# Mutating a nanobody against the Proteus YnfC family lipoprotein

The target is a YnfC family lipoprotein from Proteus: MKTIIMVSVFVLNLFSVNAEAKSNYTFEELEQMIHDGNKIPDSKTPVLSKFYSFDSPFKECRKGADVVIENAKGMFPVVIDIDNEKEKHFKFRAAQLRDVFTLECVNDEQRVYNAEYK

The starting nanobody, numbered sequentially along its chain: QVQLQESGGGLVQAGGSLTLSCAVSGLTIENYVVGWFRQAPGKEREFVAAINVALGLTYYTDSVKGRFTISRDNAKNTVFLQMNSLKPEDTAVYYCAAERILGFIWSDDESAYDYWGQGTQVTVSS

All structures here are computed, so read every effect on binding as a prediction rather than a measurement.

1. What does Ile105Gly do in the binder's CDR3? The starting design has no reliable modelled pose, so Ile105 has no contacts we can assign. The mutation is predicted to improve binding, and this mutant becomes the running best. Gly105 makes no consistent contact with the target. Removing a bulky, branched side chain may let the loop settle more easily, though the contacts cannot confirm this.

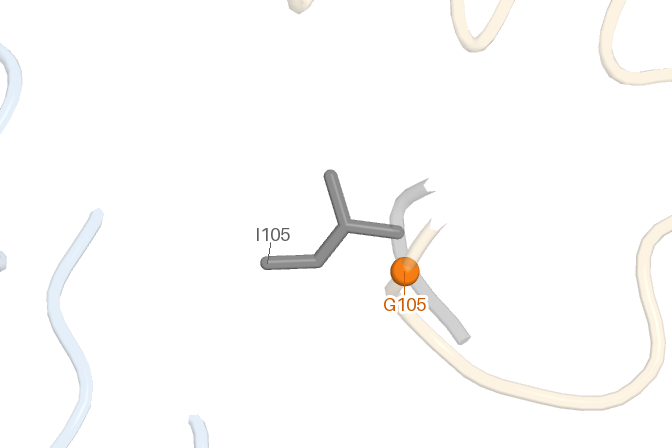
Ile105Gly, with no target residue close enough to draw; close-ups show the old side chain in gray, the new one in orange and target residues in blue. The close-ups each come from a single predicted structure, whose polar contacts are dashed; a bond that most other predictions lack is treated as absent in the text.

2. How does Thr58Ile fare in CDR2? The binder's Thr58 has no persistent contact with the target. The modelled interface deteriorates sharply, and the mutation is dropped. The mutant has no dependable pose to inspect. Isoleucine keeps threonine's branching but lacks its hydroxyl, which might matter to the nanobody's own structure.

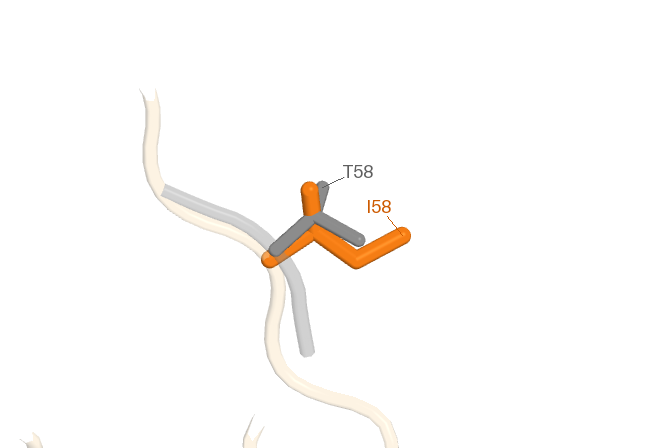
Thr58Ile superimposed on the earlier pose, with no target residue close enough to draw.

3. What happens when Ile101Leu moves a side-chain branch in CDR3? The binder's Ile101 only grazes the target's Asn71. This mutant is expected to be a stronger binder and takes over as the running best. Leu101 lightly touches both Val68 and Asn71 on a target helix, while the binder's Leu55 gains packing against Gly64 of that helix. Leucine branches one carbon farther from the backbone than isoleucine, which may help the loops seat themselves along the helix.

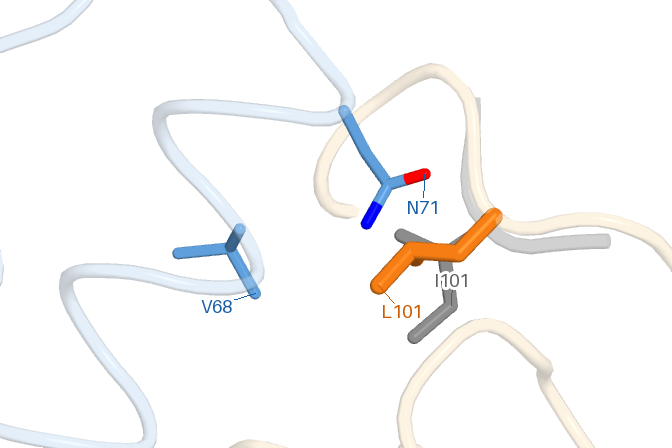
Ile101Leu beside the target's Val68 and Asn71.

4. What about Leu101His at the same position? The binder's Leu101 brushes the target's Val68 and Asn71. Histidine is predicted to impair binding severely, so leucine stays. His101 keeps no lasting contact with the target. A flat, polar ring is probably a poor substitute for an aliphatic side chain next to a valine.

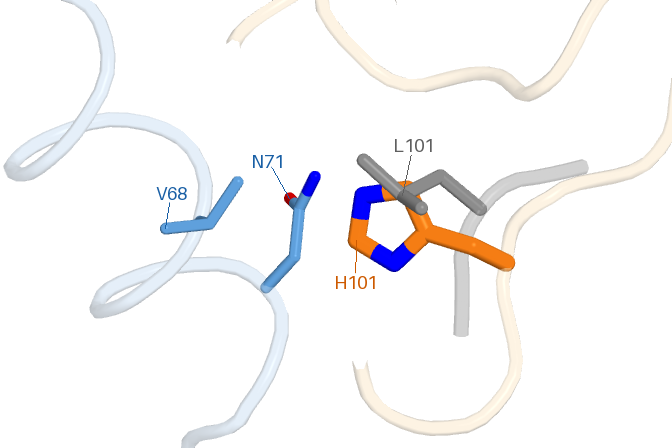
Leu101His with the target's Val68 and Asn71.

5. How does the interface respond to Ala54Tyr in CDR2? The binder's Ala54 rests against Val67 on the target helix. The mutant is expected to be a much weaker binder and is set aside. It has no trustworthy pose, so the reason must be inferred: where a methyl group already reaches the helix, there is probably too little room for a tyrosine ring.

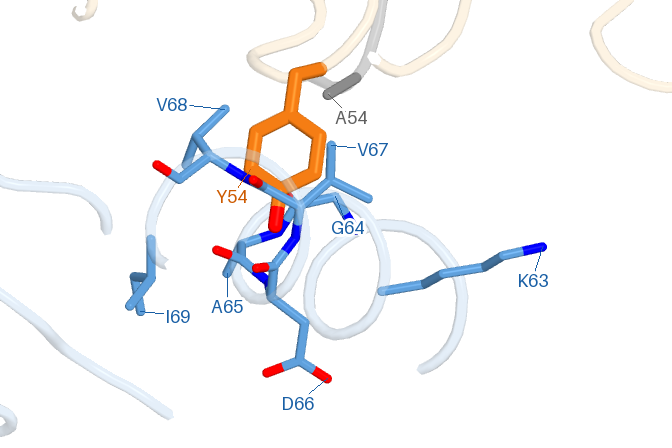
Ala54Tyr superimposed on the earlier pose, with target residues Lys63 through Ile69.

6. What comes of adding a side chain to CDR3 with Gly103Gln? The binder's Gly103 makes only glancing contact with Phe76 in a target loop. The mutation is predicted to diminish binding greatly, and glycine is retained. Gln103 does pack against the target's Phe76 and Gln96, but the nanobody shifts its pose. The added bulk may displace the loop, or the turn may need glycine's flexibility. Either way, more contact at one residue need not benefit the whole interface.

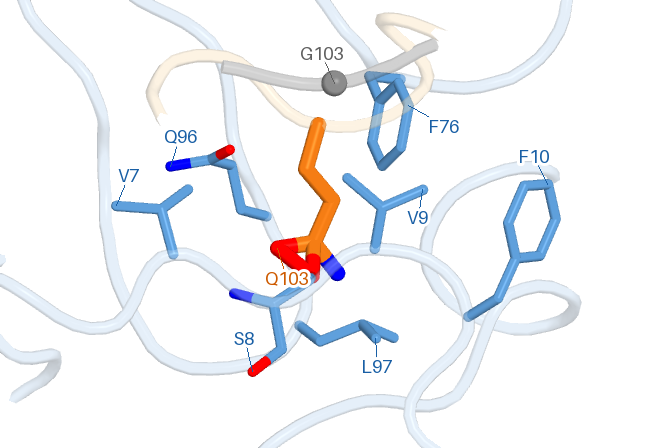
Gly103Gln with nearby target residues, including Phe76, Gln96 and Leu97.

7. Turning to CDR1, what is the effect of Asn31Thr? The binder's Asn31 forms a hydrogen bond with the target's Asn71. The modelled interface deteriorates, and the running best is unchanged. Thr31 merely skims the target's Val67 and Asn71, although the backbone of the binder's Leu101 picks up a hydrogen bond to Asn71. Threonine's hydroxyl likely cannot reach as far as asparagine's amide, and the new bond apparently does not make up the loss.

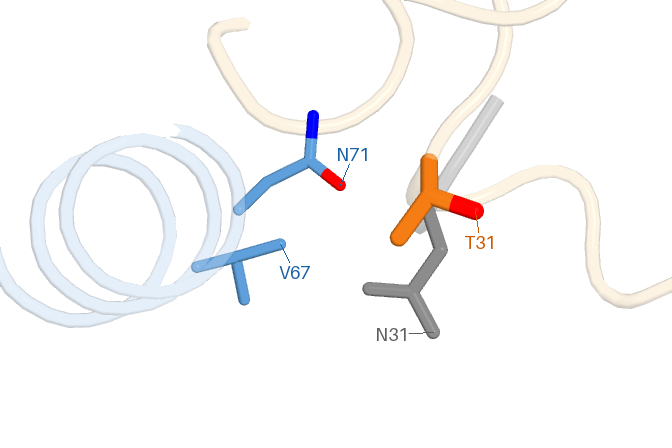
Asn31Thr near the target's Val67 and Asn71.

8. And how does Asn31Met compare? Again the mutation replaces the binder asparagine that hydrogen-bonds to the target's Asn71. It is predicted to impair binding heavily and is not kept. No convincing pose emerges. Methionine is long enough but is a poor hydrogen-bonding partner, so both substitutions suggest that this position needs an amide's combination of reach and polarity.

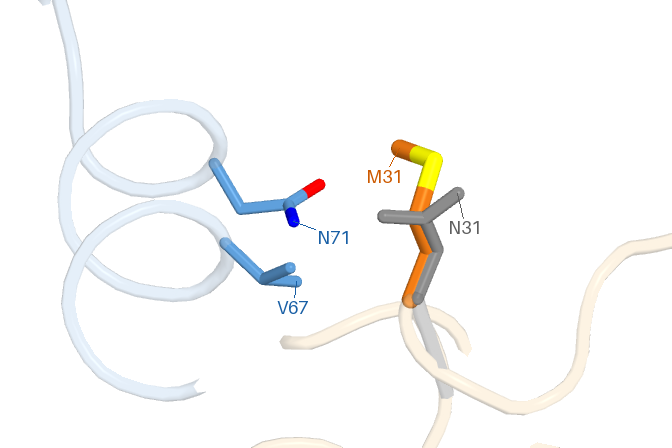
Asn31Met superimposed on the earlier pose, with the target's Val67 and Asn71.

9. What does Gly56Ala change in CDR2? The binder's Gly56 is in faint contact with Phe54 on a target strand. The mutation is predicted to boost binding, and it joins Ile105Gly/Ile101Leu in the running best. Ala56 now packs against that phenylalanine. Its methyl group probably fills a small gap beside the aromatic ring, adding hydrophobic contact with very little bulk.

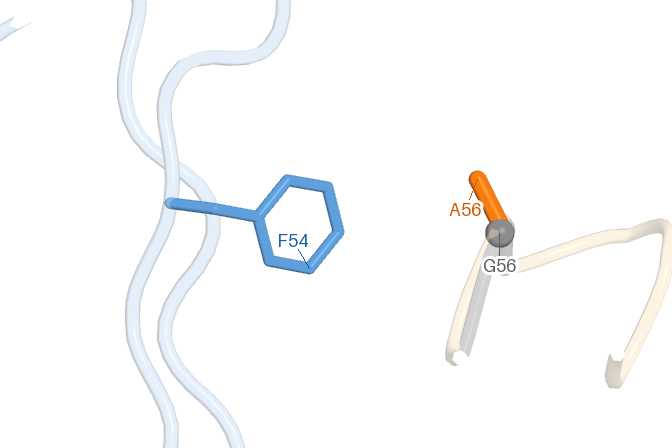
Gly56Ala next to the target's Phe54.

10. What follows from Tyr32Ala in CDR1? The binder's Tyr32 has no regular contact with the target. This mutant is expected to bind far more weakly, so tyrosine remains. Ala32 makes no stable contact either, but the binder's Arg100 loses its hydrogen bond to the target's Asn71, and the binder's Leu102 loses its packing on the target's Met75. Both losses lie in CDR3, suggesting that the tyrosine ring props up that loop from within the nanobody.

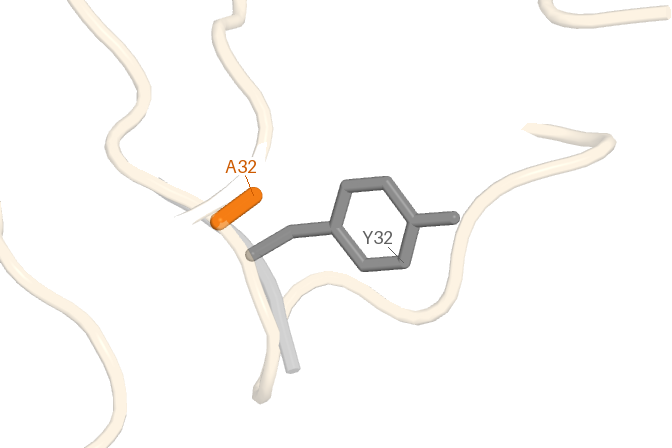
Tyr32Ala, with no target residue close enough to draw.

11. How does Leu101Ile, a return to the starting residue, behave with Ala56 present? The binder's Leu101 lies lightly against the target's Val68 and Asn71. The reversal is predicted to diminish binding, and leucine is kept. Ile101 grazes the same residues, yet the pose moves and the binder's Asn31 loses its hydrogen bond to Asn71. This agrees with mutant 3: the shape at position 101 seems to matter through how it positions the rest of the binder.

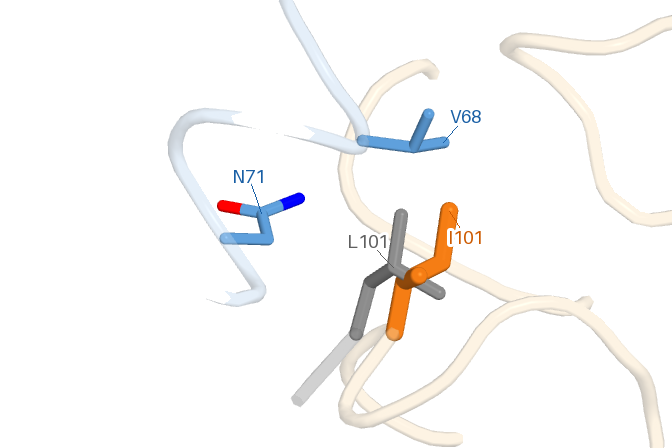
Leu101Ile alongside the target's Val68 and Asn71.

12. What does Thr58Ile do now that the running best carries Leu101 and Ala56? The binder's Thr58 still has no consistent target contact. The mutation is again predicted to impair binding, though less drastically than before, and is discarded. Ile58 finds no steady partner on the target either, so the contacts do not explain the preference for threonine.

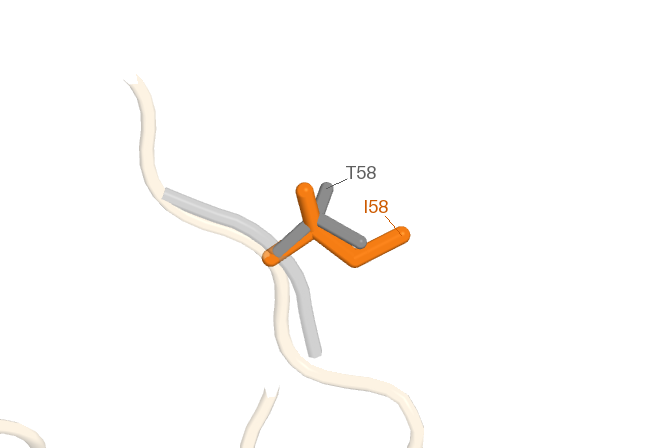
Thr58Ile with the earlier binder superimposed on the mutant's pose and no target residue close enough to draw.

13. Where does Ala56Thr take the design? The binder's Ala56 sits against the ring of the target's Phe54. The modelled interface deteriorates markedly, leaving alanine in place. Thr56 only just reaches the ring, and the pose changes. Taken with mutant 9, this suggests a narrow size window: glycine leaves a gap, alanine fills it, and threonine is too bulky or too polar.

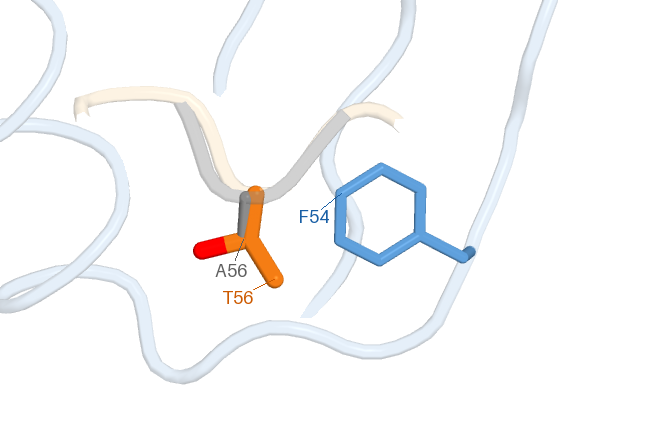
Ala56Thr beside the target's Phe54.

14. What is the result of Leu57Gly, one residue along? The binder's Leu57 packs against Phe54 and Val112 on the target's strands. A much weaker binder is expected, and the mutation is not carried forward. Gly57 retains only a slight touch on Phe54, and the nanobody repositions. The binder's Glu30 now packs on the target's Val67, and its Tyr59 on the target's Tyr52 and Phe54. However, the binder's Leu55 comes away from the target's Phe101, its Arg100 loses the hydrogen bond to Asn71, and its Leu102 leaves Met75. Leu57 therefore looks like a hydrophobic anchor that holds distant contacts in register.

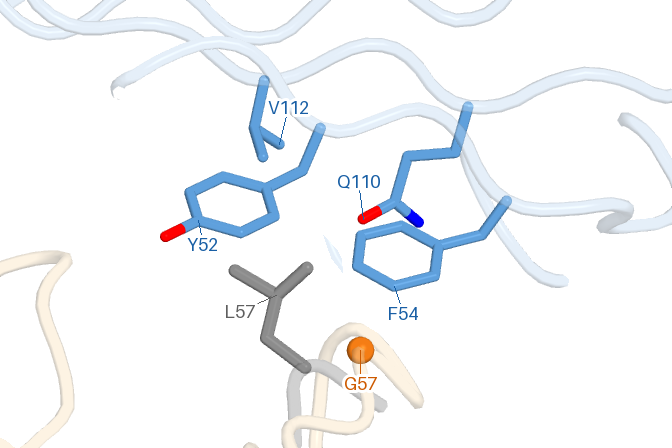
Leu57Gly with the target's Tyr52, Phe54, Gln110 and Val112.

15. How does Leu101His play out in the design that includes Ala56? The binder's Leu101 still just meets the target's Val68 and Asn71. Once more, histidine is predicted to diminish binding substantially, and the running best stands. This time His101 does brush both residues, but the pose shifts, the binder's Asn31 loses its hydrogen bond to Asn71, and its Leu55 no longer packs on the target's Phe101. As with isoleucine, similar local contacts seem to conceal a poorer overall fit.

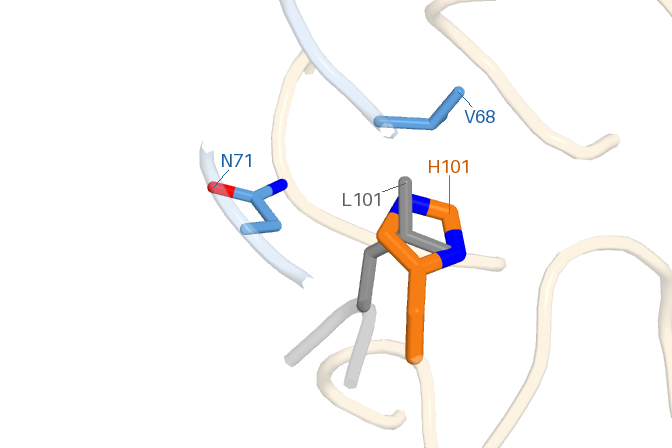
Leu101His near the target's Val68 and Asn71.

The best design overall is Gly56Ala/Ile101Leu/Ile105Gly. It is predicted to bind far better than the starting nanobody, although its modelled interface carries only moderate confidence.

Its sequence is: QVQLQESGGGLVQAGGSLTLSCAVSGLTIENYVVGWFRQAPGKEREFVAAINVALALTYYTDSVKGRFTISRDNAKNTVFLQMNSLKPEDTAVYYCAAERLLGFGWSDDESAYDYWGQGTQVTVSS

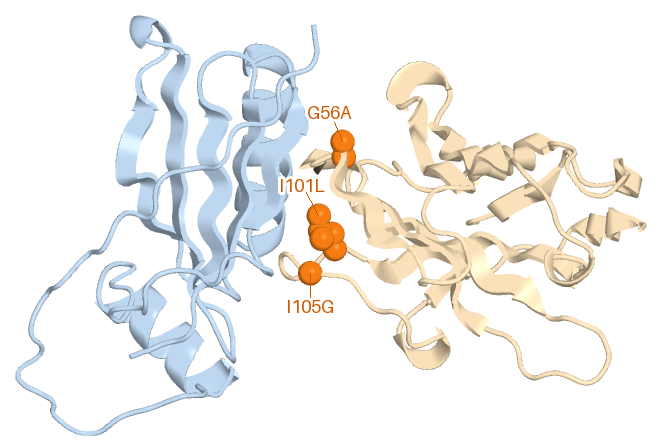
The whole final complex, with the target in pale blue, the binder in pale orange and the side chains that differ from the start as orange spheres.

What does this target want from a binder? The predictions favor hydrophobic side chains that fit between its helix and neighboring strands. The binder's Phe104 packs against the target's Val68, Ala72, Phe76, Phe92, Ala94, Gln96 and Phe101. The binder's Leu55 packs against the target's Gly64, Val68, Phe101 and Leu103, and its backbone hydrogen-bonds to Gln110. The binder's Leu102 covers the target's Met75. None of these binder positions was mutated, so their importance is inferred from the model alone.

Around them, the predictions favor leucine at binder position 57, against the target's Phe54 and Val112, and small alanines at binder positions 54 and 56, against the target's Val67 and Phe54 respectively. The main polar anchor is the target's Asn71, which hydrogen-bonds to the binder's Asn31 and Arg100. Within CDR3, leucine is preferred at 101 and glycine at 103 and 105.

The models argue against adding bulk at binder positions 54, 56 and 103, removing the side chain of Leu57, giving up the amide of Asn31, or placing histidine or isoleucine at 101. They also favor keeping the binder's Tyr32 and Thr58, even though neither makes steady contact with the target.